Mutations in an antibody Fv against a bacterial ChrR-like cupin domain

The target is a bacterial ChrR-like cupin domain-containing protein, with the sequence: MAKKQQEIHEVESIPWRPVENCPGVYEKILNYDPETGSVTRLLKYEPGTRTEEVLVHDFYEEILVLEGTLIDVRKNLVFKKGYYGYRHPGMEHGPYYSPDGMITFEIRTYECKKDKGHGEVESDDRG

The starting Fv, numbered sequentially along each chain, is: VH: EVQLVESGGGLVQPGGSLRLSCAASGFTFNGLSNHWVRQAPGKGLEWVAYIILIDGKTYYADSVKGRFTISADTSKNTAYLQMNSLRAEDTAVYYCAREGVTSKSTTGGKFYWGQGTLVTVSS VL: DIQMTQSPSSLSASVGDRVTITCRASQSIGSFVAWYQQKPGKAPKLLIYSASKLESGVPSRFSGSRSGTDFTLTISSLQPEDFATYYCQQFYGRSFTFGQGTKVEIK

Modelled complex:
Amino acid sequence: MAKKQQEIHEVESIPWRPVENCPGVYEKILNYDPETGSVTRLLKYEPGTRTEEVLVHDFYEEILVLEGTLIDVRKNLVFKKGYYGYRHPGMEHGPYYSPDGMITFEIRTYECKKDKGHGEVESDDRG
Amino acid sequence: EVQLVESGGGLVQPGGSLRLSCAASGFTFNGLSNHWVRQAPGKGLEWVAYIILIDGKTYYADSVKGRFTISADTSKNTAYLQMNSLRAEDTAVYYCAREGVTSKSTTGGKFYWGQGTLVTVSS
Amino acid sequence: DIQMTQSPSSLSASVGDRVTITCRASQSIGSFVAWYQQKPGKAPKLLIYSASKLESGVPSRFSGSRSGTDFTLTISSLQPEDFATYYCQQFYGRSFTFGQGTKVEIK
């Protein structure tokens, strides 16, 4: 299965939706794969937004900063328009602060592993 | 040990100017921002301004916009507050404060404070 | 700007009393609140950061909590050295406003 096929189209009219329990953070889902959970989205921080957690994800993530500024507070790094990142699962990032607000384009990708169910990962290490 | 030491306070006439300094020392952690907070005699604490140390962006309380300028010189580990067009209501003890982040604190919000420096604006 | 409404403005209490001071934020600000103690002629001293985390060296009789936009500082058993003025501070957004303060006086 894959994300739904879509022609190039205007996204301005798609409403921003608040991200649950994240004041000042909004998302616009552009596409998703219901079988894997992979997502393409825009993410927005309103000016002044801070987040509370160091994040660690179980997916691959591509990020492009489209507007504004994002500070990774713990790492003391600033990201701004035109910055690109690619994260493997397990990479720590955040918490964030965005005094002037920001918008990113983001792709979350789950890799399928052979014959693994939704439960426990089974590994065969016969050497 | 982390220390912040303010200097440059004193007596100045209305309409005058004064420059405060905040020398930082003993830092063994990343600083996010440097702040000025003031306290008029017998009154509460009032945030004045801050600067994000990594990119130099500045933010001001409405009461001081256009009159005060915060800056930092990272090579001297020193922040400054240039105060112009001073008014009687600017009379206060001015504290320097710095927001730090530790390896165990993930949200920030630990502020380290100096001792304060008194600014008196009077004829 | 985010306003922090602190109450009460003052209170009288005896050694051993439980003291509660509250701040209400004018909007949702997560846990981005600090609490300070200030004695006359001294700089503010950090007690609580991130709404509920106790600063190193601060006695365990001090605690902080959050319920939505309401934040509370509690002193479980007031000691003689706790007579001071207390401030909440929000550090969300791009202004870092303080509550107006609560003076805790000996009864």

All structures, and all judgments of whether a mutation helps, harms or preserves binding, are computed rather than measured.

1. With the starting design as the baseline, light-chain F91D sharply lowers predicted affinity for the target. Phe91, in CDR-L3, packs against target Arg50 and hydrogen-bonds to it through its backbone. Aspartate might seem a natural partner for arginine, but the mutant cannot be placed reliably on the target. The ring probably provides packing or loop support that a small charged group cannot.

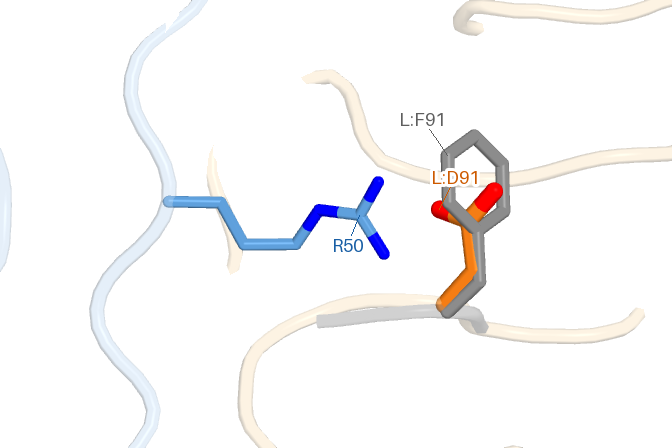
Light-chain F91D is overlaid on the earlier design's pose beside target Arg50, with the old side chain gray, the new one orange and the target blue. Each close-up shows one of several predicted models, with close polar atoms joined by dashes; the text goes by what most predictions agree on, which may be fewer bonds.

2. With light-chain Y92L+G93R, the binder is predicted to grip the target far worse. In CDR-L3, Tyr92 packs on target Thr49 and Arg50 and hydrogen-bonds to the Pro23 backbone, while the Gly93 backbone bonds to target Gly48 and Tyr97. Leu92 only grazes its patch, and Arg93 trades the backbone bonds for a salt bridge to target Glu46. That new charge pair apparently cannot replace a close-fitting loop, though either mutation could be responsible.

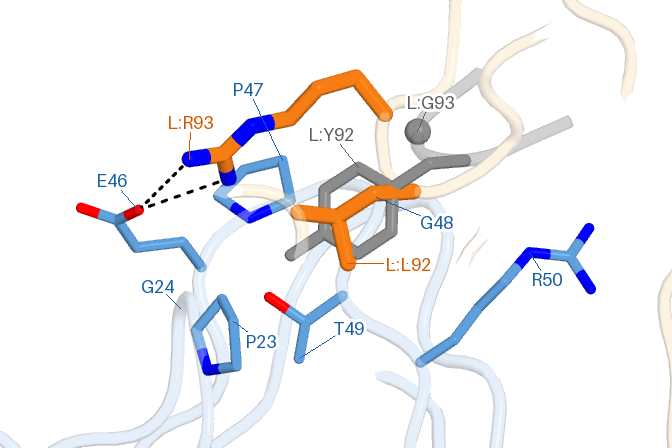
Light-chain Y92L+G93R is shown with target Pro23, Glu46, Gly48, Thr49 and Arg50.

3. The mutant carrying heavy-chain Y59N + light-chain S31W is expected to be far less able to bind. Tyr59, in CDR-H2, lies against target Pro99 and Asp100 and hydrogen-bonds to the aspartate. Ser31, in CDR-L1, bonds to target Glu52 through both backbone and side chain. No dependable complex emerges, so it is unclear whether the lost ring at 59 or the added bulk at 31 matters more.

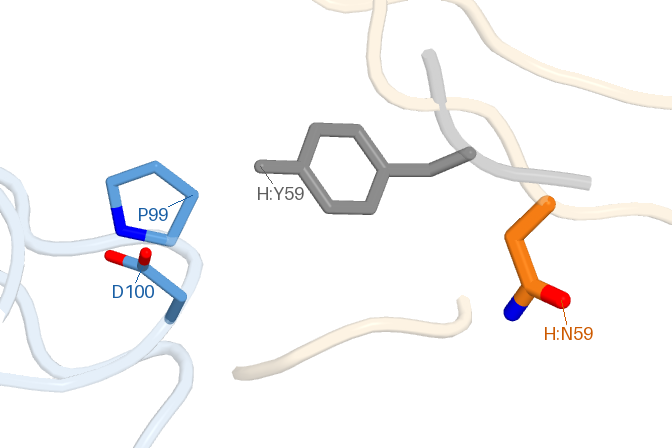
Heavy-chain Y59N is shown with target Pro99 and Asp100.

4. With heavy-chain Y50D+I54V in place, predicted binding is much weaker than for the best design so far. Both positions are in CDR-H2, where Tyr50 hydrogen-bonds to target Tyr97 and Ile54 rests on target Asn76, Leu77 and Val78. The mutant's placement is uncertain. Aspartate probably cannot reach as far as tyrosine, and valine offers less nonpolar surface, but these effects are not separated.

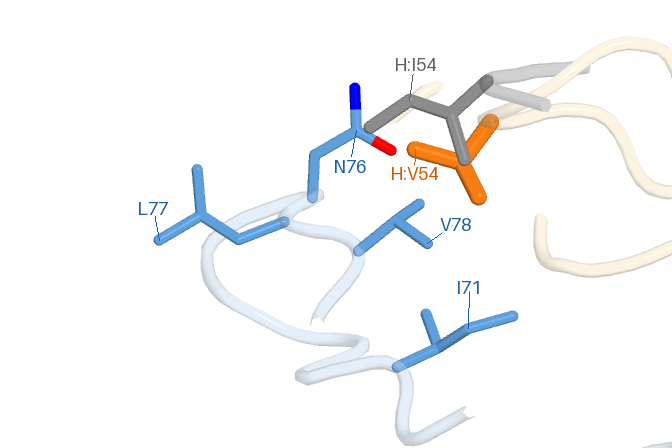
Heavy-chain I54V is shown with target Ile71, Asn76, Leu77 and Val78.

5. Light-chain F32V+G93D is a large predicted loss for binding. Phe32, in CDR-L1, spreads across target Arg50, Thr51 and Glu52, a stretch that valine may be too short to cover. Aspartate adds bulk and charge where the Gly93 backbone meets the target. Either could explain why the mutant finds no convincing binding position.

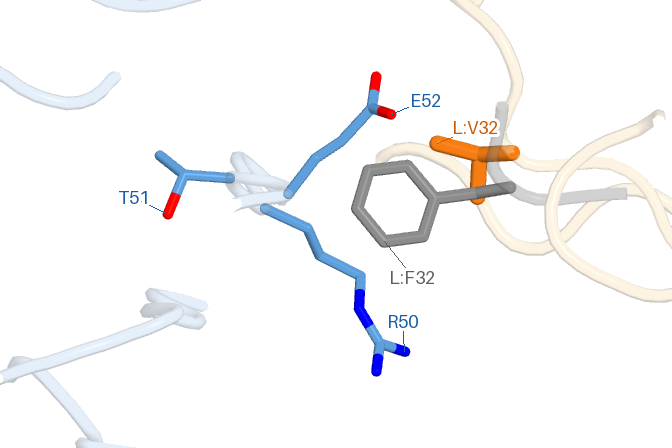
Light-chain F32V is overlaid on the earlier design's pose beside target Arg50, Thr51 and Glu52.

6. Relative to the best design so far, light-chain S28L+G93S greatly lowers predicted affinity. Ser28, in CDR-L1, only brushes target Pro23, whereas Gly93 supplies backbone bonds to target Gly48 and Tyr97. The mutant has no reliable bound structure. Even serine may be too large at 93, although a harmful effect of Leu28 cannot be excluded.

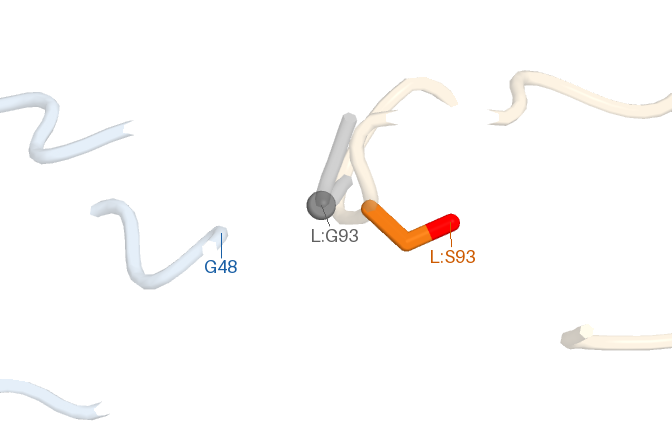
Light-chain G93S is shown with target Gly48.

7. With heavy-chain V101Y, the binder is predicted to grip the target about the same. Val101, in CDR-H3, packs on target Val73, and tyrosine keeps that contact, while heavy-chain Thr107 loses its packing on target Glu52. The position seems to have room for a ring, but here the ring finds no new partner. The mutation is not kept.

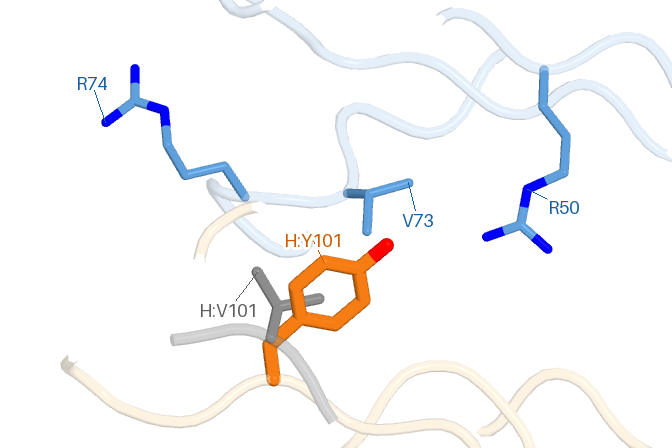
Heavy-chain V101Y is shown with target Arg50, Val73 and Arg74.

8. The light-chain S31K+G93D mutant is expected to be much less able to bind the target. Lysine could in principle replace the Ser31 side-chain hydrogen bond to target Glu52 with a salt bridge, but there is no trustworthy complex in which to see one. G93D also appears in mutant 5, which makes it the common suspect without clearing Lys31.

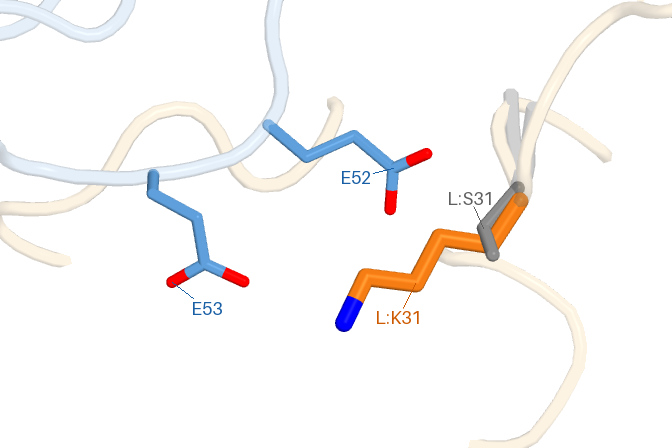
Light-chain S31K is overlaid on the earlier design's pose beside target Glu52 and Glu53.

9. With light-chain F32M in place, predicted binding is about the same as for the best design so far. Methionine covers target Arg50, Thr51 and Glu52 as phenylalanine does, although light-chain Tyr92 stops packing on Arg50. This suggests that a long nonpolar side chain is enough at 32, aromatic or not. Phe32 stays.

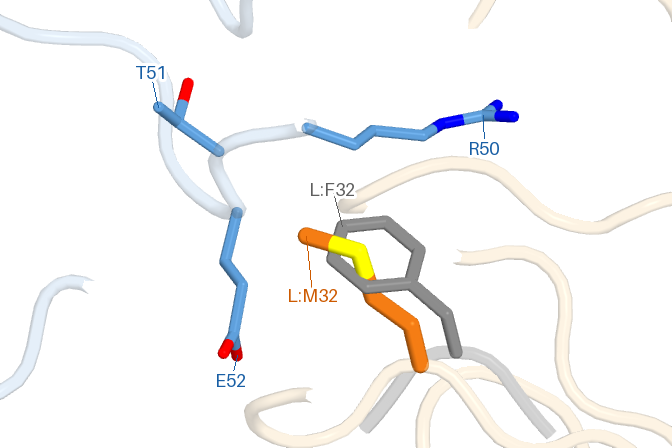
Light-chain F32M is shown with target Arg50, Thr51 and Glu52.

10. Heavy-chain T106N + light-chain S31G is predicted to be binding-neutral. Thr106, in CDR-H3, packs on target Val54 and Pro95, while Asn106 only skims Pro95. Gly31 gives up the side-chain hydrogen bond to target Glu52 but keeps the backbone one. Neither original side chain appears essential, and the starting design remains the baseline.

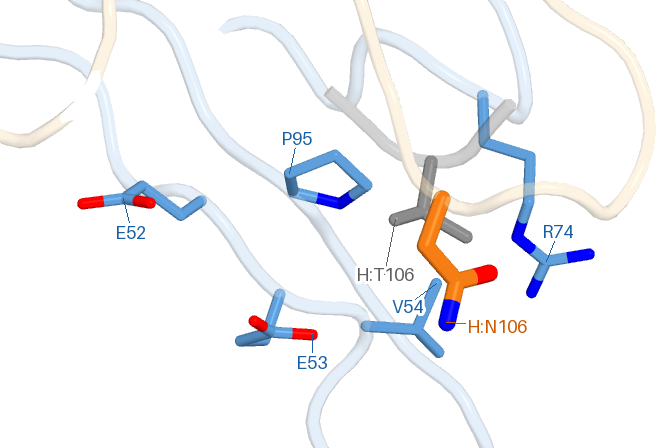
Heavy-chain T106N is shown with target Glu52, Glu53, Val54, Arg74 and Pro95.

11. Against the best design so far, heavy-chain I52V + light-chain G93R sharply lowers predicted affinity. Ile52, in CDR-H2, packs on target Ile71 and Tyr97, and valine trims that nonpolar surface. Arginine puts a long charged side chain where Gly93 bonds to target Gly48 and Tyr97. The mutant's position on the target is unresolved, so the result fits the suspicion about 93 without isolating it.

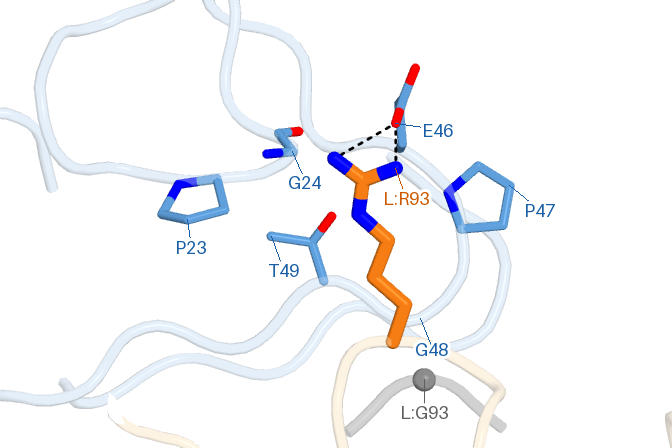
Light-chain G93R is shown with target Pro23, Gly24 and Glu46 through Thr49.

12. With light-chain Y92W, the binder is predicted to grip the target better. Tryptophan gives up the tyrosine's hydrogen bond to the target Pro23 backbone and forms one to the Arg50 backbone. It keeps the packing on target Thr49 and Arg50 and extends it over Pro23, Gly24 and Gly48. A broad, flat indole probably suits this patch because the glycines leave backbone exposed for it to lie against. This mutant becomes the best design so far.

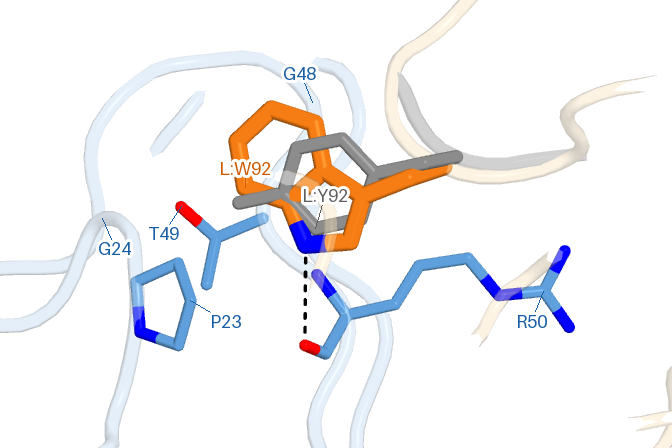
Light-chain Y92W is shown with target Pro23, Gly24, Gly48, Thr49 and Arg50.

13. The heavy-chain V101Y+G109F mutant is expected to be better able to bind than the best design so far. In CDR-H3, Gly109 hardly reaches target Arg50, whereas Phe109 packs on Arg50, Val73 and Pro95. Tyr101 keeps target Val73 and adds Arg74 and Pro95. Heavy-chain Leu32 also gains target Tyr97, while heavy-chain Thr106 and Thr107 let go of target Val54 and Glu52, respectively. The two rings seem to fill a shared nonpolar patch. V101Y alone is neutral in the starting design, but G109F is never tested alone, so the credit belongs to the pair. Both are carried forward with light-chain Y92W.

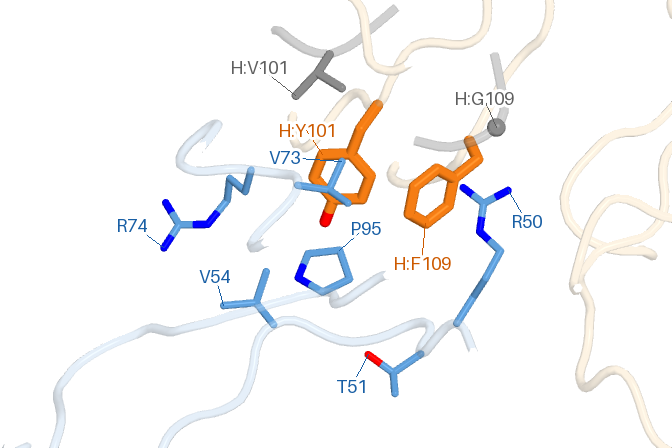
Heavy-chain V101Y+G109F is shown with target Arg50, Val73, Arg74 and Pro95.

14. With heavy-chain I52V+E99G in place, predicted binding is far weaker than for the best design so far. Ile52 packs on target Tyr97, and Glu99, in CDR-H3, forms a salt bridge with target Arg50. No credible bound arrangement remains. Removing the arginine's charge partner is a plausible cause, but I52V also appears in mutant 11 and may contribute.

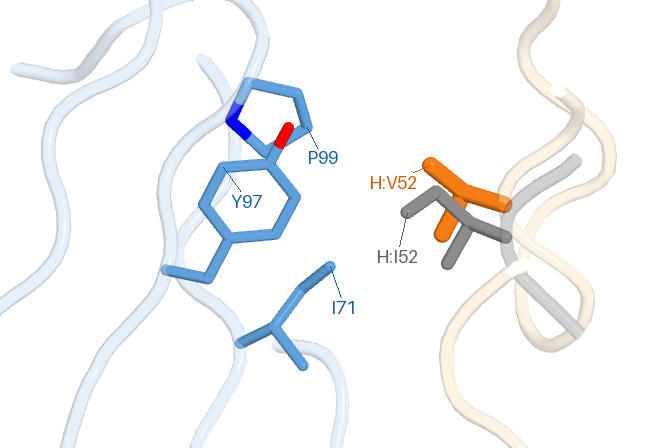
Heavy-chain I52V is shown with target Ile71, Tyr97 and Pro99.

15. Light-chain S28T+G93P is a large predicted loss for binding. Ser28 packs on target Pro23 in the best design so far, but Thr28 holds no stable contact. Pro93 packs on target Gly48 and makes a backbone hydrogen bond to Arg50 in place of the one to Tyr97. The binder shifts: heavy-chain Tyr50 and Ile52 both lose target Tyr97, and heavy-chain Leu32 loses Val73. Proline may reshape CDR-L3 enough to displace the heavy chain, though the effect of S28T is not separated.

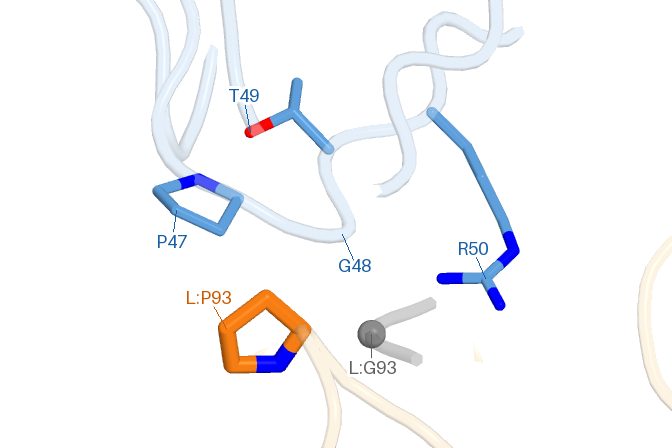
Light-chain G93P is shown with target Pro47, Gly48, Thr49 and Arg50.

16. With the best design so far as the baseline, heavy-chain Y59K greatly lowers predicted affinity. Tyr59 packs on target Pro99 and Asp100 and hydrogen-bonds to the latter, while Lys59 makes no lasting contact despite its complementary charge. Heavy-chain Tyr50 loses its bond to target Tyr97, and heavy-chain Ile54 leaves Asn76 and Leu77. New light-chain contacts with target Arg50 and Glu52 do not compensate. The ring probably helps seat all of CDR-H2, which would also fit the result with asparagine in mutant 3.

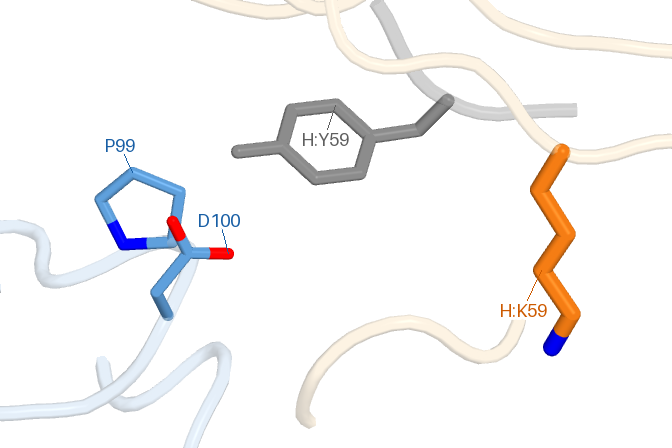
Heavy-chain Y59K is shown with target Pro99 and Asp100.

The best design overall is mutant 13, which combines light-chain Y92W with heavy-chain V101Y+G109F. It is predicted to bind far better than the starting design, and its interface is modelled with confidence. Its sequence is: VH: EVQLVESGGGLVQPGGSLRLSCAASGFTFNGLSNHWVRQAPGKGLEWVAYIILIDGKTYYADSVKGRFTISADTSKNTAYLQMNSLRAEDTAVYYCAREGYTSKSTTGFKFYWGQGTLVTVSS VL: DIQMTQSPSSLSASVGDRVTITCRASQSIGSFVAWYQQKPGKAPKLLIYSASKLESGVPSRFSGSRSGTDFTLTISSLQPEDFATYYCQQFWGRSFTFGQGTKVEIK

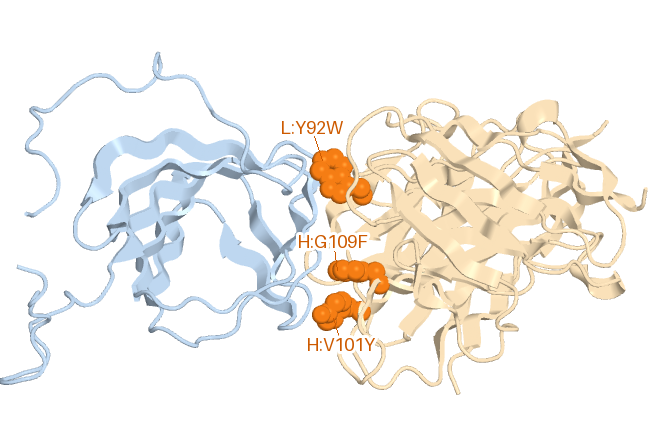
The final complex is shown with the target pale blue, the binder pale orange and the side chains that differ from the start as orange spheres.

The predictions favor a binder that surrounds target Arg50 and covers the neighboring surface with large rings. These are tryptophan at light-chain 92, over the Pro23, Gly24 and Gly48 patch, and tyrosine at heavy-chain 101 together with phenylalanine at 109, around Val73 and Pro95. They also favor keeping light-chain Phe91, a long nonpolar residue at light-chain 32, and heavy-chain Tyr59 against target Pro99 and Asp100.

The evidence is less direct for heavy-chain Glu99 opposite Arg50, heavy-chain Tyr50 and Ile52 at Tyr97, heavy-chain Ile54 on Asn76 through Val78, and light-chain Gly93. Every mutant altering them fares far worse in the predictions, but each carries a second mutation. Heavy-chain Lys57 and light-chain Arg94 form salt bridges with target Asp100 and remain untested. Heavy-chain 106 and light-chain 31 tolerate asparagine and glycine, respectively.

The changes to avoid, on these predictions, are adding a side chain at light-chain 93, shortening the CDR-H2 contact residues, and trading a packed ring for a charge merely because the opposite charge lies nearby on the target.